Biochemist: The target is a bacterial DUF721 domain-containing protein: MARSEPKSLESLLPRVLARLAGESGKGHALAPVWEAVVGPHLARHTTPQALHGTTLVVAVTGAQWAQSLESEAASLCEQLNARLGPDTVKSLSFTFQVARR

The starting nanobody, numbered sequentially like the target, is: QVQLVESGGGLVQAGGSLRLSCAASRSSLSDYGIGWYRQAPGKQRELVADITTGGFKLYADSVKGRFTIARDNAKNTAYLQMNSLKPEDTAVYYCNAAKGASPDDDLWGQGTQVTVSS

The two are predicted to dock like this:
């Protein structure tokens, strides 16, 4: 009999998270994958909120990132899908929060 | 223990360029996301450029098109190329290396002063 070892948790976890986010519509399940893509620095200013179909809604604190995030949206989707599986996220929708004061 | 050391700061006229370096000792930076922060007197420290372990780069809008972040894993060093410098870029620049969600585990350099005169 042949028994395959399970893949590492690192390789399986993003696909589980993609499935959970897709089934619930709750984008916060993707926070670990989002952090891996944008890095821990920017992840502290961004929060995945919802996954509606293939559109990931991300809240962003501070408008100073708007041009960079929008210009990189296609690259961000490619990097997310490299972890989540093909065609999981086809577009990003950013909601910019201006810090009070 | 790991230390980050920034270098390359100094005084430069507006329109000029500087290249900051961030070198690590004892540990590979390749497992870290690298961020450049700056802090002007009386202001909060702000992230201006970010490069992930995978090489994805993001910039604050105020520096996009003028600053370029890079990493050279063979030299265990990250760089911030700053072109078309403006007086408002005057600040202490800090390198930060991070692996995870907790900022308490971040590695910080001591900072390098950049002064842009008009």

Structural biologist: Every structure and binding verdict here comes from computation, not experiment.

Biochemist: With the binder's isoleucine 34 to leucine and leucine 58 to isoleucine, is binding tightened or loosened?

Structural biologist: Greatly loosened, by the look of the model. Position 34 only grazes the target's His41 either way. In CDR2, Leu58 rests against the target's Leu42, Ser68, Leu69 and Glu72; Ile58 loses Leu69 and Glu72. Either change could be responsible.

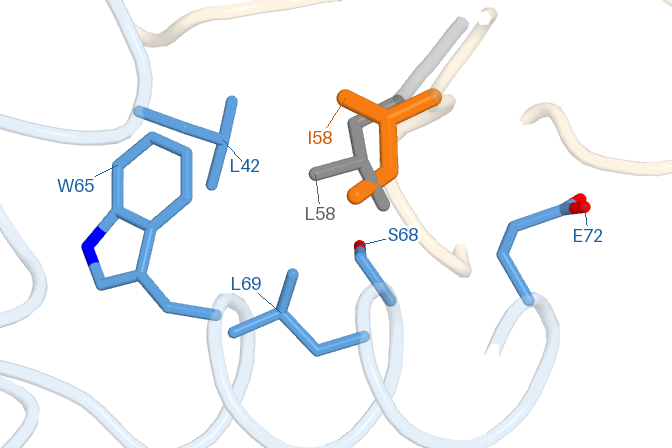
Leucine 58 to isoleucine near the target's Leu42 and Leu69, with the old side chain gray, the new orange and target residues blue. Only one of the repeated predictions is pictured each time, with dashes for its possible hydrogen bonds; the text goes by what most predictions agree on, which may be fewer bonds.

Biochemist: What happens with asparagine 96 to arginine and aspartate 106 to glycine?

Structural biologist: Predicted binding drops sharply, and no reliable pose emerges. These CDR3 residues originally provide a hydrogen bond to the target's His41 and a salt bridge to its Arg44, respectively. Arginine may be too bulky, and glycine cannot pair charges.

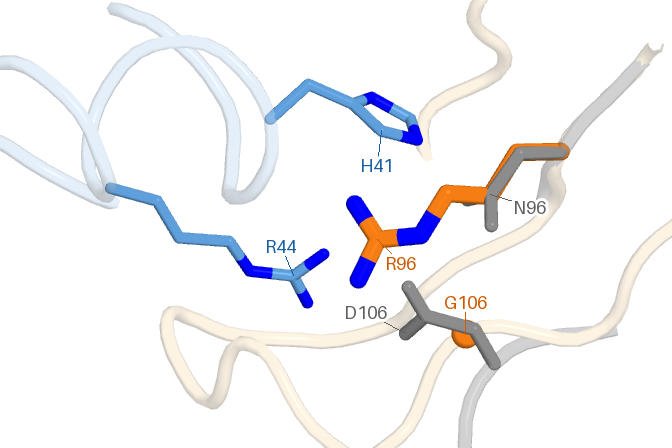
Asparagine 96 to arginine and aspartate 106 to glycine, overlaid on the earlier pose near the target's His41 and Arg44.

Biochemist: Would it bind better or worse after tyrosine 59 to aspartate and alanine 101 to lysine?

Structural biologist: Better, the prediction says, so both changes carry forward. Position 59 keeps its backbone hydrogen bond to the target's Ser68. Ala101 offers just a backbone bond to the target's Glu35, whereas Lys101 forms a salt bridge with it, touches Ala43 and bonds to Arg44 through the backbone. Charge pairing plausibly helps.

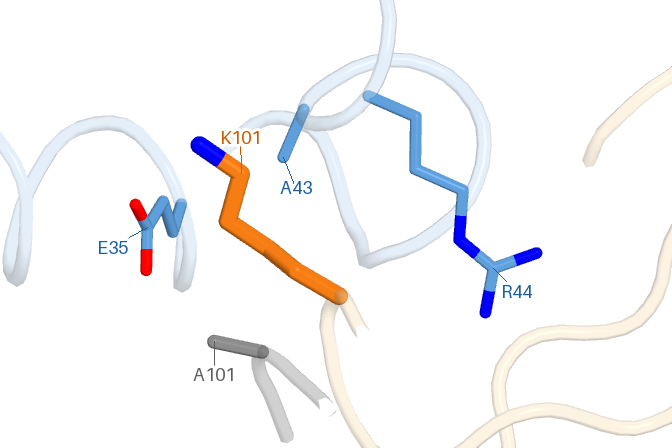
Alanine 101 to lysine beside the target's Glu35, Ala43 and Arg44.

Biochemist: Does phenylalanine 56 to tyrosine, with alanine 98 to proline, enhance binding?

Structural biologist: No, it reduces predicted binding, and the pose changes. Position 56 leaves the target's Glu72, Leu76 and Gln79 for Ala63, Ala66 and Gln67. Ala98 nestles against the target's Pro40 and His41, but proline, which constrains the backbone, finds no stable contact.

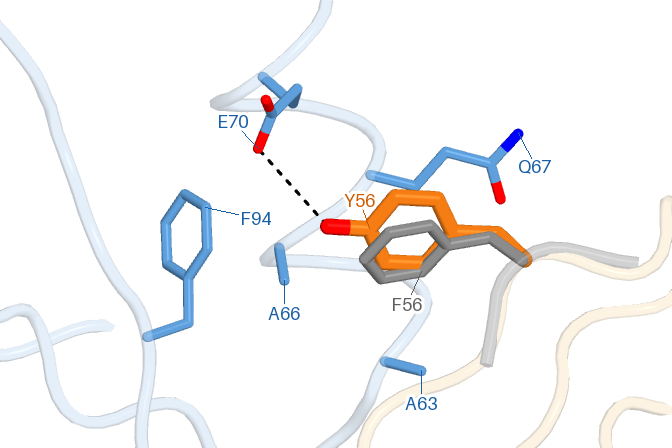
Phenylalanine 56 to tyrosine near the target's Ala63, Ala66 and Gln67, with the old binder overlaid on the new pose.

Biochemist: Do leucine 58 to threonine and lysine 101 to asparagine tighten or loosen binding?

Structural biologist: They loosen it in the model. The shorter Thr58 retains only the target's Leu42, and Asn101 trades the salt bridge with the target's Glu35 for a hydrogen bond. Both losses could matter.

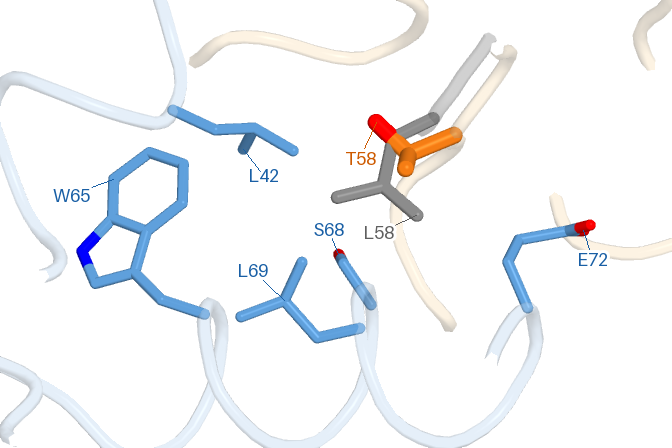
Leucine 58 to threonine near the target's Leu42, Trp65 and Leu69.

Biochemist: What happens with phenylalanine 56 to isoleucine and glycine 100 to asparagine?

Structural biologist: Predicted binding goes up, making this the best design so far. Ile56 keeps the target's Glu72, Leu76 and Gln79 and adds Ser75, while the binder's Gly54 gains a backbone bond to Gln79. Position 100 retains its backbone bond to the target's Arg44. A compact, branched side chain may fit that helix more snugly than a ring.

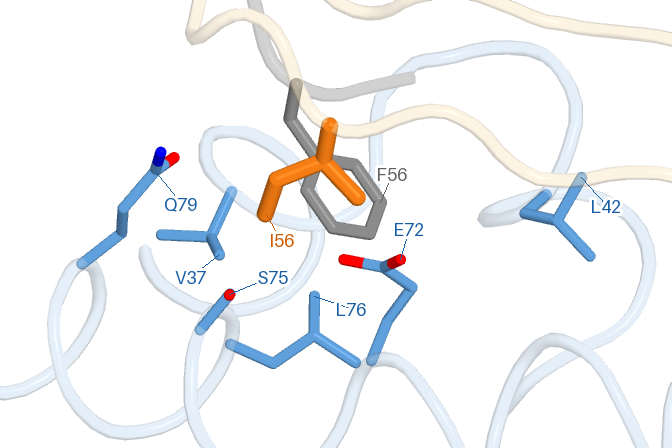
Phenylalanine 56 to isoleucine beside the target's Glu72, Ser75, Leu76 and Gln79.

Biochemist: Is it better or worse after asparagine 100 to leucine and aspartate 106 to lysine?

Structural biologist: Worse, according to the prediction. Leu100 gives up the target's Arg44 to lie against Glu35, Ala36 and Pro40. Lys106 puts a positive charge near Arg44, probably turning attraction into repulsion. The binder's Asp50 and Asn96 also lose their hydrogen bonds to the target's His41, which finds other partners.

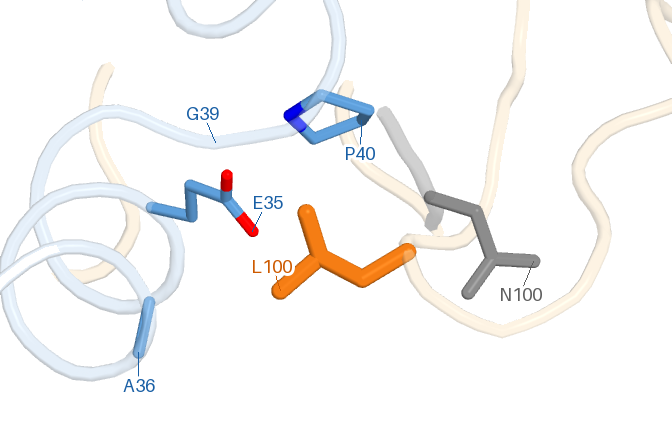
Asparagine 100 to leucine near the target's Glu35, Ala36 and Pro40.

Biochemist: Does leucine 58 to asparagine, with alanine 98 to asparagine, enhance binding?

Structural biologist: No, predicted binding falls steeply, without a dependable pose. Leu58 lies against the target's Leu42 and Leu69, and Ala98 against its Pro40 and His41. Polar amides may be costly to bury there.

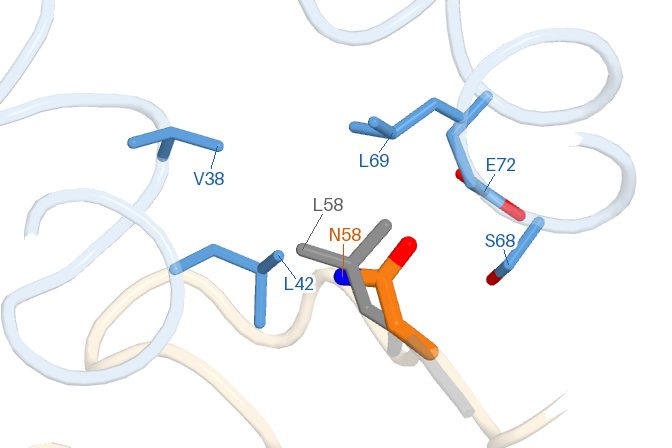
Leucine 58 to asparagine, overlaid on the earlier pose near the target's Leu42 and Leu69.

Biochemist: With asparagine 100 to arginine and lysine 101 to arginine, is binding tightened or loosened?

Structural biologist: Seemingly neither, in the model, so the best design so far stands. Both positions keep backbone bonds to the target's Arg44. Arg101 loses the Glu35 salt bridge but hydrogen-bonds to the target's Glu35 and Ala43, perhaps compensating.

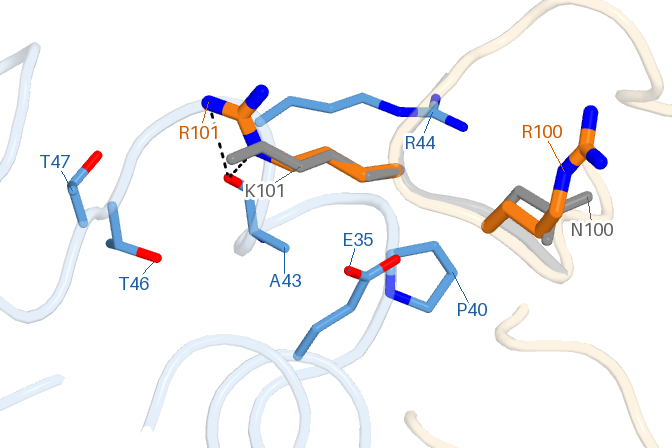
Asparagine 100 and lysine 101, each to arginine, near the target's Glu35, Ala43 and Arg44.

Biochemist: What happens with isoleucine 56 to threonine and alanine 98 to glycine?

Structural biologist: Predicted binding goes down. Thr56 hydrogen-bonds to the target's Ser75 and Gln79 but loses Leu76. Without a methyl group, Gly98 scarcely meets the target's Pro40 and His41. The new bonds apparently cannot offset the lost nonpolar contact.

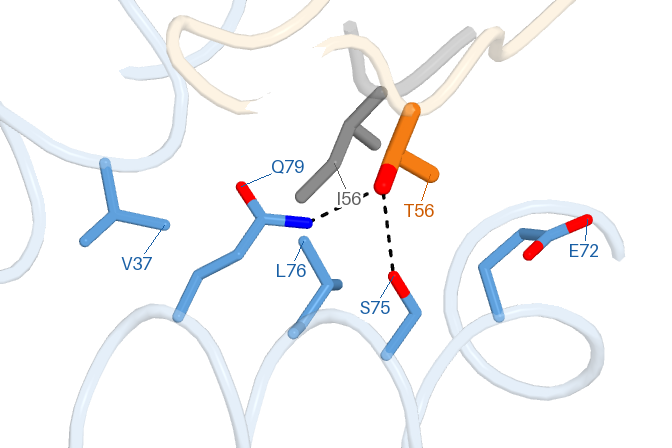
Isoleucine 56 to threonine beside the target's Ser75, Leu76 and Gln79.

Biochemist: Would it bind better or worse after aspartate 59 to tyrosine and serine 102 to asparagine?

Structural biologist: Better, as computed, and both changes are kept. The restored Tyr59 holds the backbone bond to the target's Ser68 but lacks aspartate's additional bond. Asn102 loses serine's backbone bond to the target's Arg44. Although the binder's Ala60 now touches the target's Gln64, the contacts don't really explain the gain.

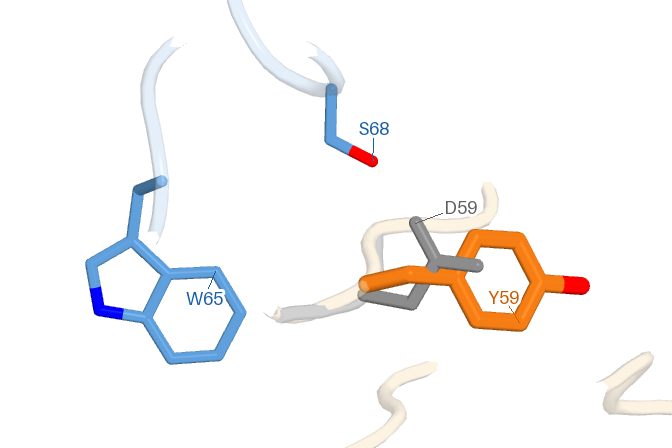
Aspartate 59 to tyrosine near the target's Trp65 and Ser68.

Biochemist: Does isoleucine 34 to tyrosine, with aspartate 106 to glutamate, enhance binding?

Structural biologist: No, modelled binding is reduced. Tyr34 still only brushes the target's His41. Glu106 preserves the salt bridge to the target's Arg44, but the binder's Asn100 and Lys101 lose their backbone bonds to it. Either larger side chain might displace CDR3.

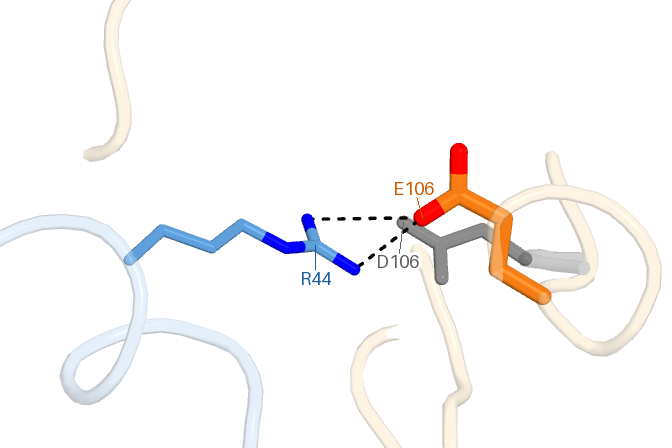
Aspartate 106 to glutamate beside the target's Arg44.

Biochemist: Do isoleucine 56 to valine and asparagine 102 to leucine tighten or loosen binding?

Structural biologist: The prediction has it loosening. Valine, a carbon shorter, keeps the target's Glu72 and Leu76 but misses Ser75 and Gln79, suggesting that reach matters. Position 102 remains marginal to the interface.

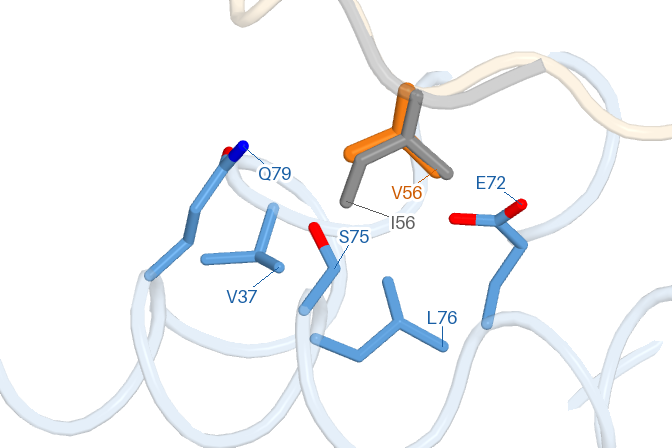
Isoleucine 56 to valine near the target's Glu72, Ser75, Leu76 and Gln79.

Biochemist: What happens with leucine 58 to isoleucine and asparagine 100 to aspartate?

Structural biologist: Predicted binding stays about put, and neither change is kept. Asp100 maintains the backbone bond to the target's Arg44. Ile58 keeps leucine's contacts and adds the target's Trp65 and Leu69. Isoleucine can therefore be tolerated here, so the first design's drop may reflect Leu34 or the different surrounding sequence.

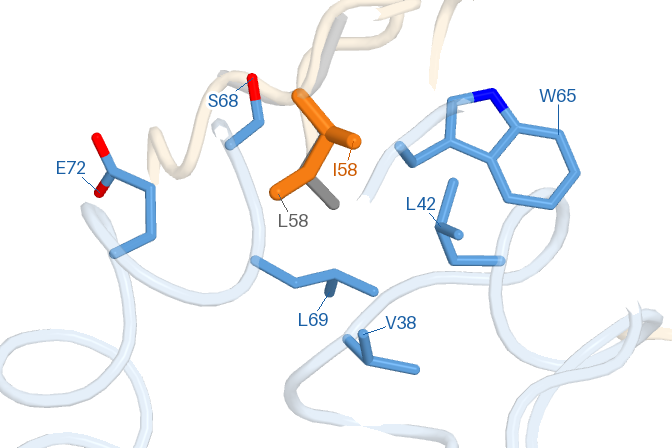
Leucine 58 to isoleucine among the target's Leu42, Trp65, Ser68, Leu69 and Glu72.

Biochemist: Is it better or worse after isoleucine 56 to histidine and tyrosine 59 to asparagine?

Structural biologist: Much worse, the model suggests. His56 hydrogen-bonds to the target's Gln79 but loses Glu72 and Ser75, and the binder's Gly54 loses its bond to Gln79. Asn59 keeps the backbone bond to the target's Ser68. The polar ring may fit poorly, though its effect isn't isolated.

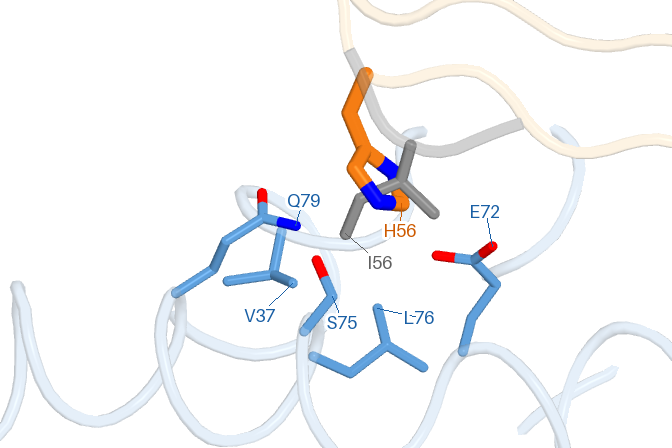
Isoleucine 56 to histidine near the target's Glu72, Ser75, Leu76 and Gln79.

Biochemist: Does threonine 52 to aspartate, with aspartate 106 to histidine, enhance binding?

Structural biologist: No, it greatly reduces predicted binding. Position 52 still skims the target's Val37 and Val38, now bringing a charge to nonpolar surroundings. His106 forfeits the salt bridge to the target's Arg44. Both could hurt.

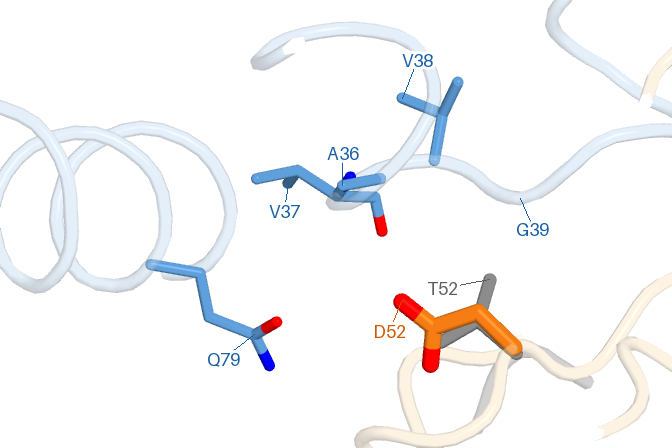
Threonine 52 to aspartate near the target's Val37, Val38 and Gly39.

Biochemist: With isoleucine 56 to methionine and alanine 98 to leucine, is binding tightened or loosened?

Structural biologist: Greatly loosened, going by the prediction. Met56 loses the target's Glu72 and Ser75. Leu98 adds contact with the target's Arg44, but the binder's Asp50 comes away from the target's His41 and Leu42, possibly through crowding.

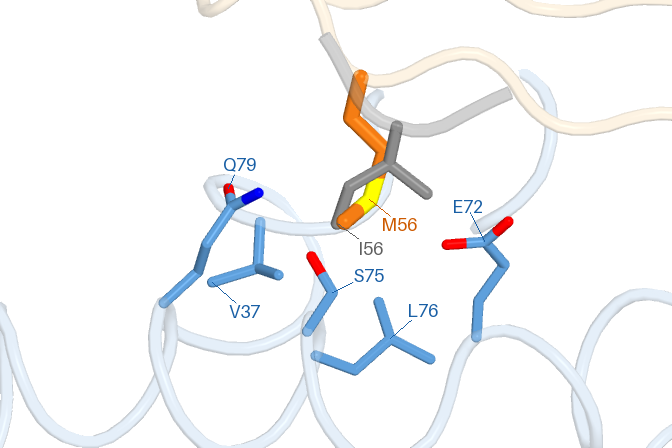
Isoleucine 56 to methionine near the target's Glu72, Ser75, Leu76 and Gln79.

Biochemist: Which design is best overall?

Structural biologist: The one carrying Ile56, Asn100, Lys101 and Asn102, with Tyr59 restored. It is predicted to bind far better than the start, with a confidently modelled interface: QVQLVESGGGLVQAGGSLRLSCAASRSSLSDYGIGWYRQAPGKQRELVADITTGGIKLYADSVKGRFTIARDNAKNTAYLQMNSLKPEDTAVYYCNAAKNKNPDDDLWGQGTQVTVSS

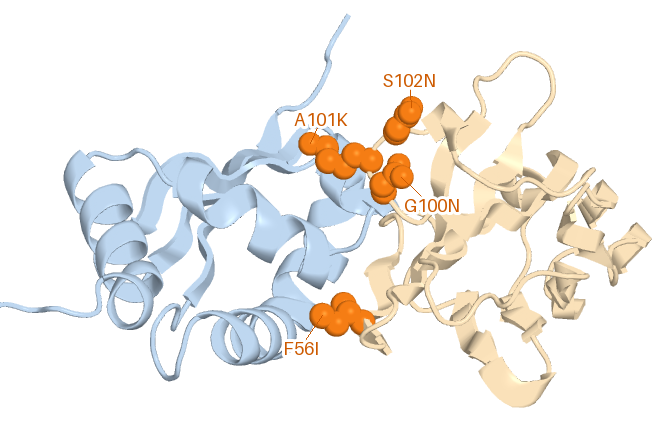
The final complex, with the target pale blue, the binder pale orange and side chains differing from the start as orange spheres.

Biochemist: What does this target want from a binder?

Structural biologist: The predictions favor surrounding its His41 with the binder's Tyr37, Leu47 and small Ala98, plus hydrogen bonds from Asp50 and Asn96. The target's helical surface around Leu42, Glu72 and Leu76 suits branched hydrophobic side chains: isoleucine at binder position 56, and leucine or sometimes isoleucine at 58. The binder's Tyr59, Ala60, Asp61 and Lys64 hold the target's stretch from Gln64 to Ser68.

In CDR3, the models favor Asp106 opposite the target's Arg44, and lysine, or perhaps arginine, at 101 near its Glu35. Position 100 bonds through its backbone and tolerates several polar side chains. Designs fare worse with polar residues at 56 or 58, a charge at 52, or replacements at 34, 96, 98 or 106. Since changes always come in pairs, each of these preferences remains an inference.